The target was tRNA 2-thiouridine synthesizing protein A from Aquisalimonas.

Target sequence: MTSHFDRELDVTGLNCPLPILRTKRELVRMDAGQVLRVMATDPHAVIDFLAFTEKTANRMVDYWDTDGIYYFLVEKAD

Starting antibody Fv, numbered sequentially along each chain: VH: EVQLVESGGNLVQPGGSLRLSCEVSGFTFSEHAMSWVRQAPGQGLEWLSIIYVSGHINYAESVKDRFTISRPDSKNTLYLQMNSLRAEDTGTYFCARHELTLLLSMDVWGQGTTVTVSS VL: DIQMTQSPSSLSASVGDRVTITCQASQDIVIFLNWYQQKPGKAPKLLIYGTSKLATGVSSKFSGSGSGTHFTLTISSLQPEDIATYYCQQGHGLPYSFGGGTKVEIK

Computed backbone of the complex, before any changes:
């Protein structure tokens, strides 16, 4: 198992739509195949990230939560 | 065809140990989070533990420090090491696969293995 | 911890009846509510995820609704193959938790 990521983005304390907007902004700066780890506290972020990865070619590699923080590993699309 | 097959359930004395296995087939094991869920005889379902693709782990408080979940990917097998067993741990133990695209719901379950803890 | 309260604990209905089962969460779980069917001696089977989405291969006779703390599962026309115990489960916060179950029988 791997928790590899190339960049990290802390969006804890932010609510919809800010977590996904900040993530989109960060992904623009990344190369295809790189992985962004996003940390969020808004539970609505789970839905937003799944919709985002379904709507775009960016892939959700993993998701987990611990101690009230949701973690998303998002792979930048080609 | 996606399959989860649990084994290792047995009769043990209080304070004893047991290791459960869940062999998986029909999907890429390394791409799914996995859980153990138990059901006491005639009772409802109790979530016990999850291990994510990243290897991060969470436990229910009732089993924390006594149970250890693990998933060596080279074996396509999920394990639950159970130590310091109590009568309250008696039940059927299911492994379940989580699916990210289904909001991390448990979309596939094994048929379970039965653990009995008694003198 | 989030407590899930199901009602009724059991029900008996006639073939063809519309059946509704409710689930209450002790805290706001947004839409992170799943429904499982467990037939006697079998493993649970996912029916509904995210409050209202049908799992793959599940009959559209099952439907789910709700948000926040109040959720329902509806079986549009009860048939003998629907005899089972139905569980709600919240996936919003750890530890994940299930309702106590609703045992559905045919009169």
């Amino acid at each position: 198992m791997t928790s590899h990521f190339d960049r990290e983005l802390d969006v804890t304390g932010l609510n919809c739509p800010l977590p996904i907007l900040r993530t989109k902004r960060e992904l623009v700066r990344m190369d295809a195949g790189q992985v962004l780890r996003v940390m969020a506290t808004d539970p609505h972020a789970v839905i937003d990230f799944l919709a985002f990865t379904e709507k775009t070619a960016n892939r959700m590699v993993d998701y987990w939560d611990t101690d009230g923080i949701y973690y998303f590993l998002v792979e930048k699309a080609d | 065809e996606v399959q989860l097959v649990e084994s290792g359930g047995n009769l043990v004395q209080p304070g004893g140990s047991l290791r459960l296995s869940c062999e998986v087939s029909g999907f890429t094991f390394s791409e799914h989070a996995m859980s153990w869920v138990r059901q006491a005889p005639g009772q409802g379902l109790e979530w016990l533990s999850i291990i994510y693709v990243s290897g991060h782990i969470n436990y229910a408080e009732s089993v924390k420090d006594r149970f250890t979940i693990s998933r060596p990917d080279s074996k396509n097998t999920l394990y639950l090491q159970m130590n310091s067993l109590r009568a309250e741990d008696t039940g059927t133990y299911f492994c379940a696969r989580h699916e990210l695209t289904l909001l991390l719901s448990m979309d596939v379950w094994g048929q379970g293995t039965t653990v009995t803890v008694s003198s | 911890d989030i407590q899930m309260t199901q009602s009724p604990s059991s029900l008996s209905a006639s073939v063809g009846d519309r059946v509704t089962i409710t689930c209450q969460a002790s805290q706001d779980i947004v839409i992170f509510l799943n429904w499982y069917q467990q037939k006697p001696g079998k493993a649970p089977k996912l029916l509904i995820y995210g409050t209202s989405k049908l799992a793959t291969g599940v009959s559209s006779k099952f439907s789910g609704s709700g948000s926040g703390t109040h959720f329902t599962l509806t079986i549009s026309s009860l048939q003998p193959e629907d005899i089972a115990t139905y569980y709600c489960q919240q996936g919003h916060g750890l530890p994940y938790s299930f309702g106590g179950g609703t045992k559905v029988e045919i009169k």

All structures and binding outcomes here came from computation, with nothing measured experimentally.

The first candidate, heavy-chain N58S + L100R, was predicted to weaken binding relative to the starting design, which served as the reference. Asn58 had hydrogen-bonded to the backbone of target Asp65, and Leu100 in CDR-H3 had rested against target Met60 and Tyr63. A shorter donor and a charge on a hydrophobic patch were both plausible liabilities, but no reliable pose emerged to separate them.

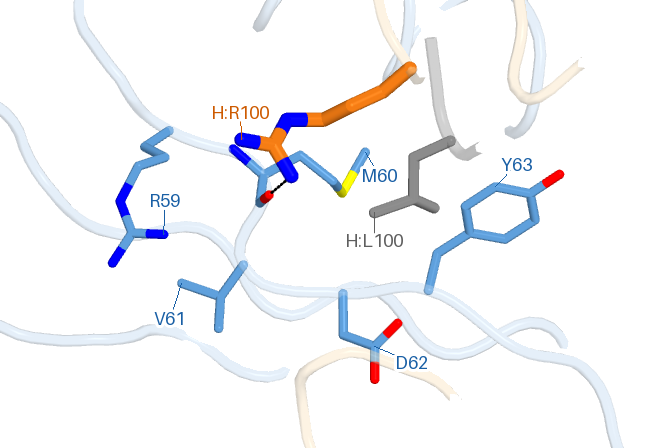
Heavy-chain L100R near target Met60 and Tyr63, with the old side chain gray, the new one orange and target residues blue. In every panel, a dashed line is a polar contact in that particular model; the text follows the consensus of the predictions, so the two can differ.

With heavy-chain H56V, the modelled interaction got weaker. His56 in CDR-H2 had lain against target Trp64 and Thr66. Valine may have been a poor substitute for a flat ring beside tryptophan, although the complex was too uncertain to confirm this.

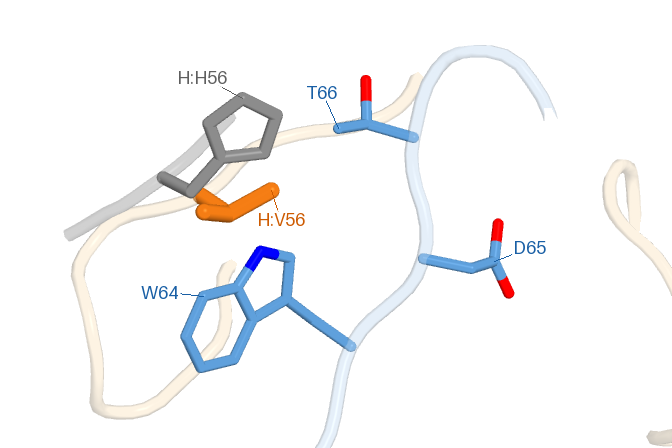
Heavy-chain H56V beside target Trp64, Asp65 and Thr66.

Heavy-chain L100I + light-chain G93R was expected to enhance affinity and became the reference. Ile100 kept leucine's contact with target Met60. In CDR-L3, where Gly93 had made no steady contact, arginine reached target Asp65, Gly68 and Tyr70, forming a salt bridge with the aspartate and a hydrogen bond with the tyrosine. Light-chain His92 also bonded to Tyr70, while heavy-chain Asn58 lost its backbone bond. Filling the empty site seemed a likely benefit, but neither mutation was tested alone.

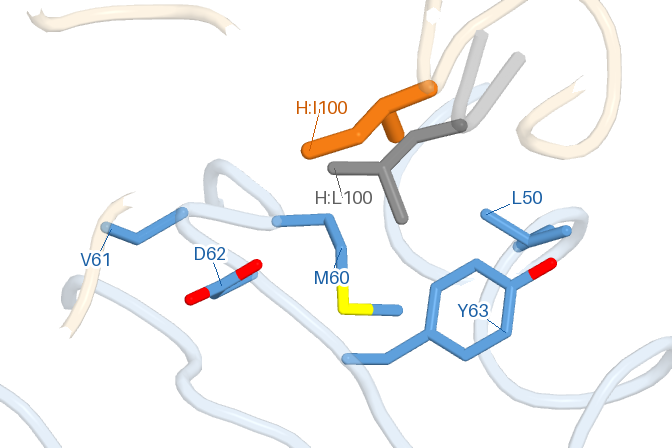
Heavy-chain L100I among target Leu50, Met60 and Tyr63.

Heavy-chain Y52P was predicted to weaken binding sharply. Tyr52 in CDR-H2 had covered target Asp62, Tyr63 and Trp64, a stretch of beta strand. The variant could not be placed with confidence, but proline removes the aromatic ring and restricts the backbone, either of which could have disturbed the fit.

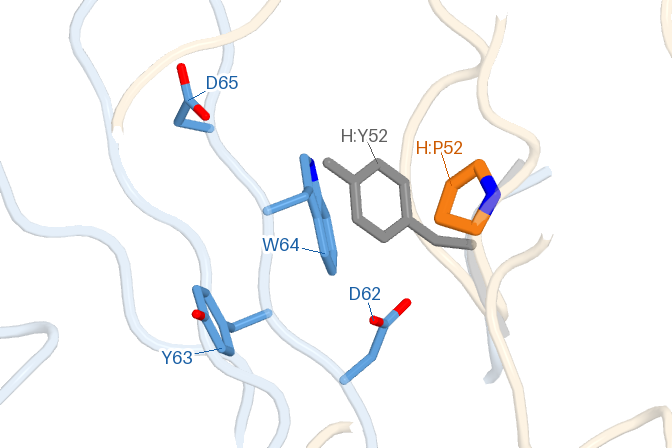
Heavy-chain Y52P by target Asp62, Tyr63 and Trp64.

The pair heavy-chain S54R + H56S was expected to hurt considerably. Ser54 had touched target Ser3 and Trp64 and made both backbone and side-chain hydrogen bonds to Asp62, while His56 had also leaned on Trp64. Without a dependable pose, the loss could not be assigned to either mutation.

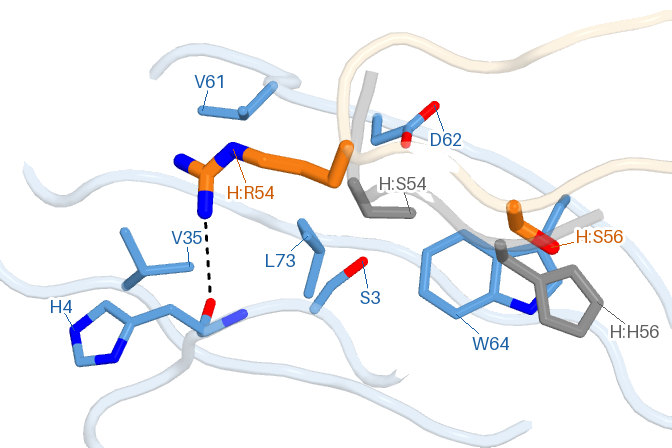
Heavy-chain S54R + H56S near target Ser3, Asp62 and Trp64.

The modelled interaction also got weaker with heavy-chain Y52E. Glutamate replaced the ring lying along target Asp62, Tyr63 and Trp64 with a negative charge. Lost packing and repulsion from the acidic strand were reasonable explanations, though the variant's position remained uncertain.

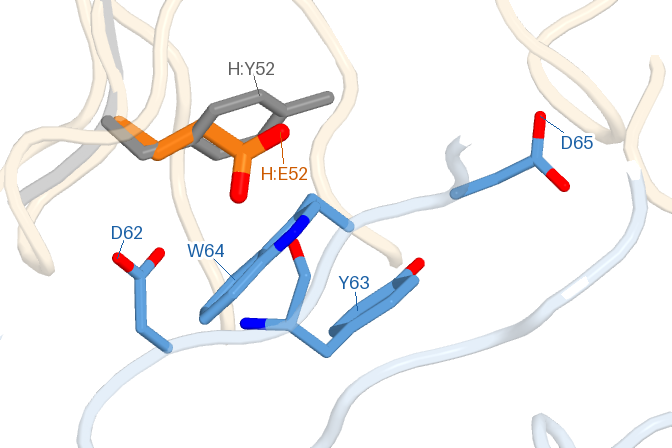
Heavy-chain Y52E, laid onto the earlier design's pose, beside target Asp62, Tyr63, Trp64 and Asp65.

Heavy-chain L104R was predicted to strengthen binding greatly and was carried forward as the reference. Leu104 in CDR-H3 had simply packed against target Tyr63. Arginine kept that contact and added a hydrogen bond to the tyrosine's backbone, and light-chain Tyr96 gained one to target Asp65. Heavy-chain Leu103 left target Leu50, and light-chain Arg93 lost its salt bridge. Arginine probably suited this acidic strand because its long stem could pack while its charged tip donated hydrogen bonds.

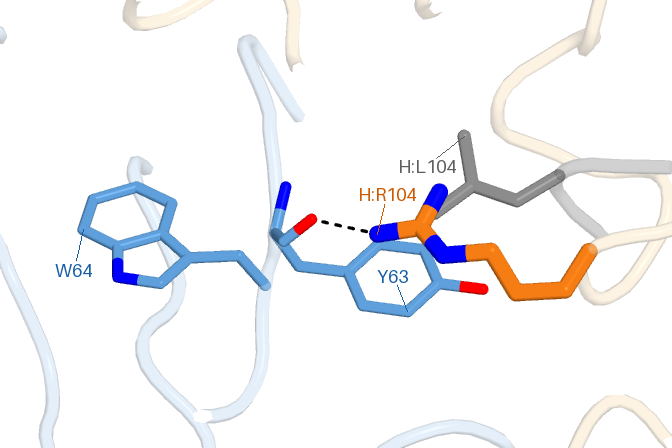
Heavy-chain L104R next to target Tyr63 and Trp64.

A large drop in affinity was expected from heavy-chain Y52D + light-chain Y96G. Asp52 gave up tyrosine's contact with target Trp64 and sat close to the like charge of Asp62, while Gly96 could not keep the bond to target Asp65. Heavy-chain Arg104 traded its backbone bond for a salt bridge with Asp65. The result fitted the earlier glutamate trial at position 52, though losing the other tyrosine may also have mattered.

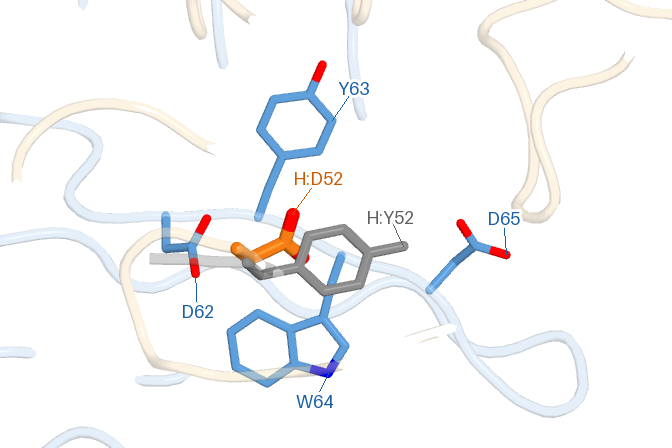
Heavy-chain Y52D by target Asp62, Tyr63 and Trp64.

Restoring two original leucines with heavy-chain I100L + R104L made the modelled interaction much weaker. Leu100 still touched target Met60 and Tyr63 but lost Asp62. Leu104 packed against Tyr63 without bonding to its backbone, and light-chain Tyr96 let go of target Asp65. Given the effect of L104R alone, removing the arginine probably explained much of the decline.

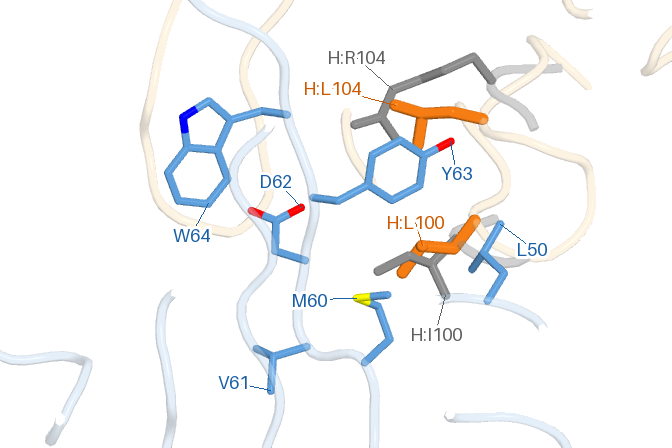
Heavy-chain I100L + R104L along target Met60, Asp62 and Tyr63.

Heavy-chain V53K + S54Y was expected to reduce affinity substantially. Val53 and Ser54 had both hydrogen-bonded to target Asp62. Lys53 bonded to the backbone of target Val61 instead, and Tyr54 spread across target Thr2, Ser3, Asp62 and Leu73, leaving Trp64. New polar contacts elsewhere apparently could not make up for this pair's lost bonds to Asp62.

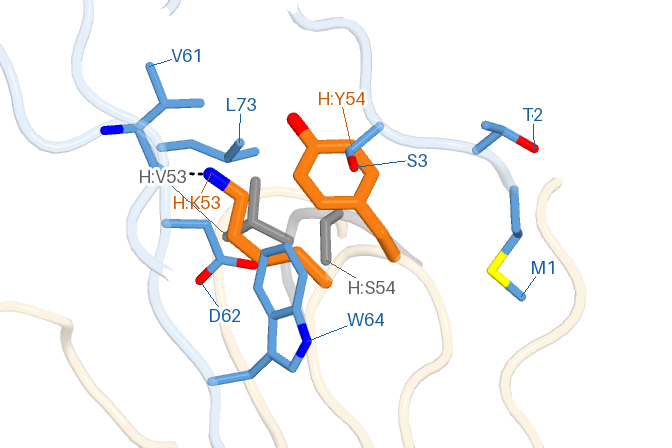
Heavy-chain V53K + S54Y among target Thr2, Ser3, Val61, Asp62 and Leu73.

Heavy-chain S54T was predicted to weaken binding. Threonine kept the contacts with target Ser3 and Trp64 but, despite having a hydroxyl, made neither of serine's hydrogen bonds to Asp62. Its branch near the backbone may have spoiled the geometry. Heavy-chain Arg104 gained a salt bridge with Asp62, while light-chain Tyr96 lost its bond to target Asp65.

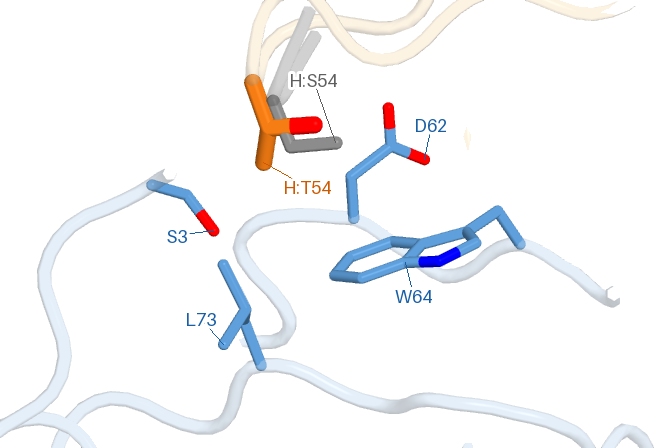
Heavy-chain S54T beside target Ser3, Asp62 and Trp64.

With heavy-chain S54H + T101S, the modelled interaction got far weaker. His54 touched target Ser3, Trp64 and Leu73 but again lacked the Asp62 hydrogen bonds. Thr101 in CDR-H3 had only grazed target Leu50, and serine made no lasting contact. Position 54 was the likelier cause, though the pairing left that open.

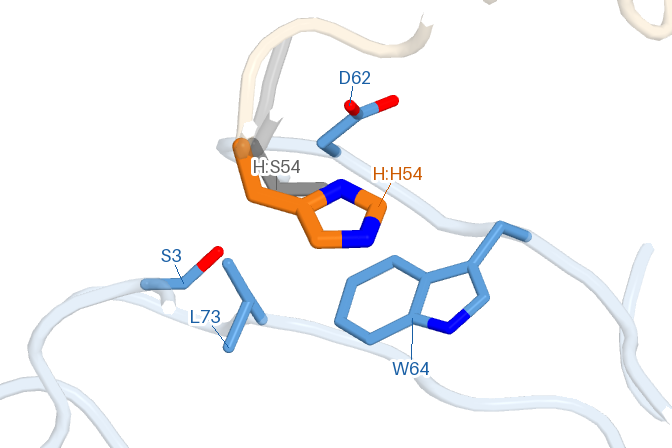
Heavy-chain S54H near target Ser3, Asp62, Trp64 and Leu73.

Heavy-chain S54N + I100Y was expected to hurt badly. It replaced both the serine bonded to target Asp62 and the isoleucine lying over target Met60, Asp62 and Tyr63. No trustworthy pose was found, so the contacts could not explain the result.

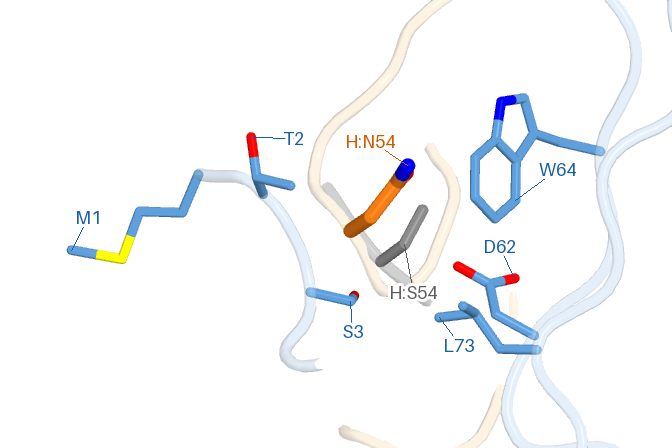
Heavy-chain S54N by target Ser3, Asp62 and Trp64.

Binding was predicted to weaken markedly with heavy-chain I100R + light-chain R93H. Arg100 held none of isoleucine's contacts, and neighboring Leu102 took up positions against target Leu50, Met60 and Tyr63. Heavy-chain Ser54 lost its side-chain bond to target Asp62. His93 touched target Pro43 and bonded to Tyr70, where arginine had packed. The rearrangement suggested that a charge fitted position 100 poorly, although both candidates with Arg100 carried another mutation.

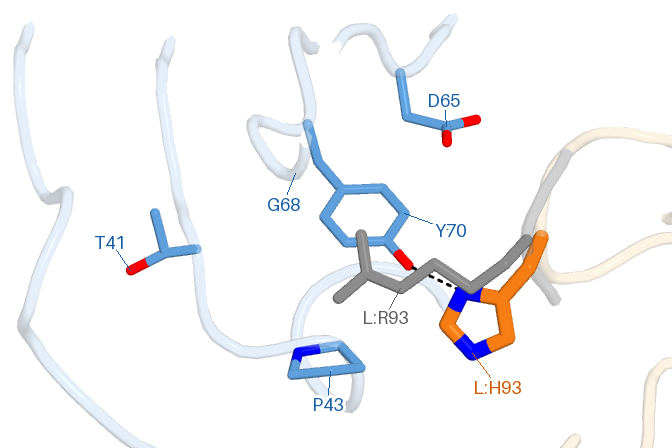
Light-chain R93H among target Pro43, Asp65, Gly68 and Tyr70.

Light-chain F32L + R93W was expected to enhance affinity and took over as the reference. In CDR-L1, Leu32 kept target Val46 but gave up phenylalanine's contact with Ile47, and nearby Val30 reached target Pro43. Arg93 had by then been touching only target Tyr70, whereas tryptophan covered Asp65, Gly68 and Tyr70. Heavy-chain Arg104 swapped its backbone bond for a salt bridge with Asp65, which lost its bond to light-chain Tyr96. The broad ring plausibly helped, but the gain belonged to the pair.

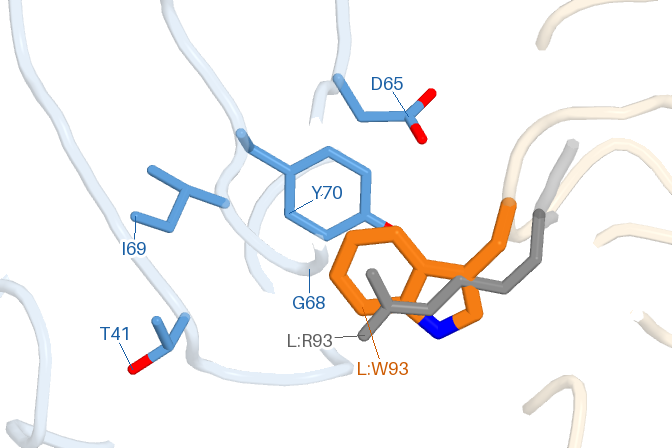
Light-chain R93W against target Asp65, Gly68 and Tyr70.

The modelled interaction became much weaker with heavy-chain V53H + R104I. Like lysine before it, His53 bonded to the backbone of target Val61 in place of valine's bond to Asp62. Ile104 packed against target Leu50 and Tyr63 but could not form the Asp65 salt bridge, and light-chain His92 lost a backbone bond to target Tyr70. Extra hydrophobic contact seemed a poor exchange for those polar links.

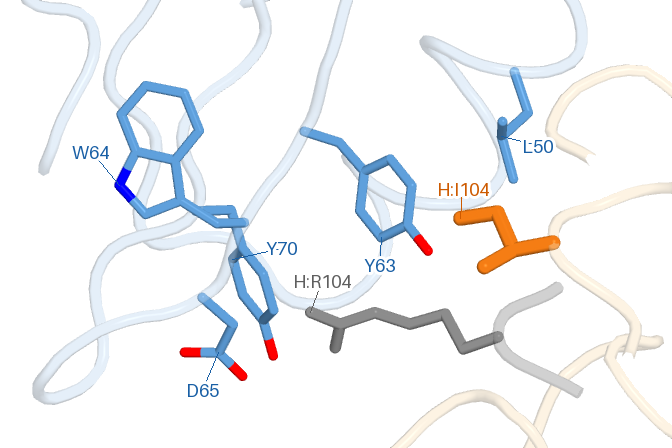
Heavy-chain R104I near target Leu50, Tyr63 and Asp65.

Heavy-chain S54R, this time alone, left predicted binding about the same, and the reference was retained. Arginine lost serine's contacts with target Ser3 and Trp64 and its side-chain bond to Asp62, and it approached the like charge of target Arg59. However, it packed against target Val61, Asp62 and Leu73 and kept the backbone bond to Asp62 that threonine, tyrosine and histidine had lost. That bond may have mattered more than side-chain size.

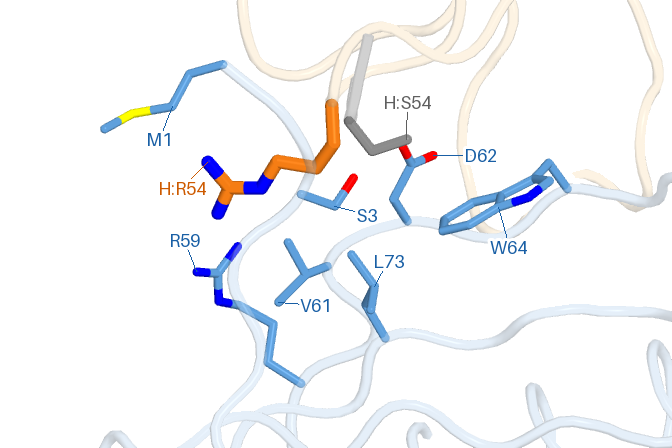
Heavy-chain S54R among target Arg59, Val61, Asp62 and Leu73.

Heavy-chain H56Y + light-chain W93I was expected to reduce affinity steeply. Tyr56 preserved histidine's contact with target Trp64, but Ile93 only brushed target Tyr70, where tryptophan had also covered Asp65 and Gly68. Heavy-chain Arg104 went from the Asp65 salt bridge back to the backbone of target Tyr63. The lost coverage pointed toward position 93, without isolating it.

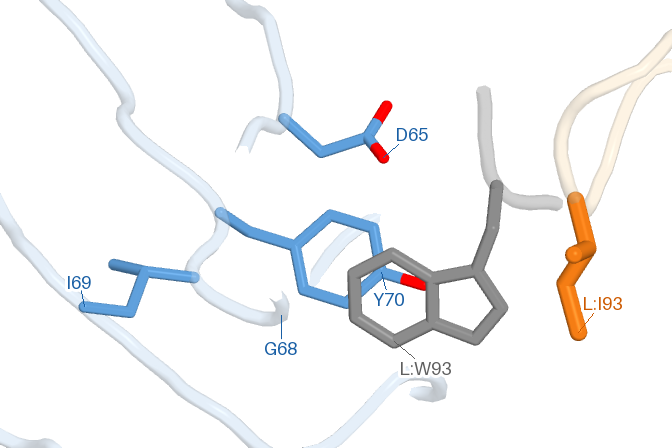
Light-chain W93I beside target Asp65, Gly68 and Tyr70.

The best design overall combined heavy-chain L100I + L104R with light-chain F32L + G93W. Its interface was confidently modelled, and it was predicted to bind far more strongly than the starting Fv.

Final sequence: VH: EVQLVESGGNLVQPGGSLRLSCEVSGFTFSEHAMSWVRQAPGQGLEWLSIIYVSGHINYAESVKDRFTISRPDSKNTLYLQMNSLRAEDTGTYFCARHEITLLRSMDVWGQGTTVTVSS VL: DIQMTQSPSSLSASVGDRVTITCQASQDIVILLNWYQQKPGKAPKLLIYGTSKLATGVSSKFSGSGSGTHFTLTISSLQPEDIATYYCQQGHWLPYSFGGGTKVEIK

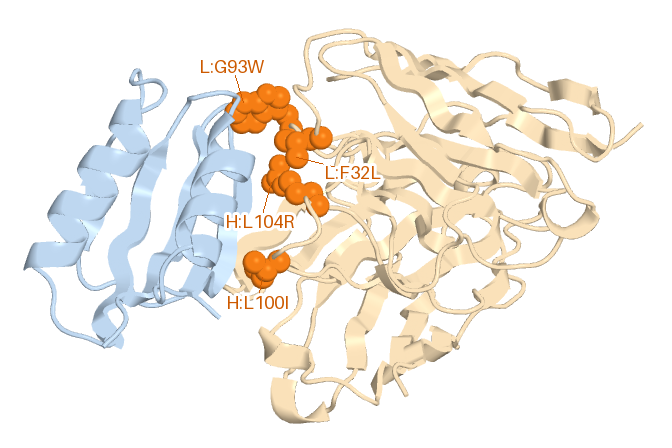
The final complex, with the target pale blue, the binder pale orange and side chains that differ from the start as orange spheres.

The predictions favored a binder that followed the target's strand from Met60 to Asp65, packing against its aromatic residues and hydrogen-bonding to its aspartates. In the heavy chain, that meant rings at Tyr52 and His56 beside target Trp64, Val53 and Ser54 bonded to target Asp62, and a branched hydrophobic side chain such as Ile100 over target Met60 and Tyr63. Arg104 had the clearest support from a single mutation, packing against Tyr63 while reaching either its backbone or Asp65.

In the light chain, the favored arrangement put a broad side chain, Trp93, across target Asp65, Gly68 and Tyr70, flanked by His92 bonded to Tyr70 and Leu94 against Asp65. Aliphatic residues at positions 30 to 32 met target Pro43, His44, Val46 and Ile47.

The predictions argued against acids or proline at heavy-chain 52, valine at 56, and substitutions at 53 or 54 that gave up the backbone bonds to target Asp62. They also disfavored a purely hydrophobic residue at heavy-chain 104 and, on evidence from paired mutations only, arginine at heavy-chain 100 or isoleucine at light-chain 93.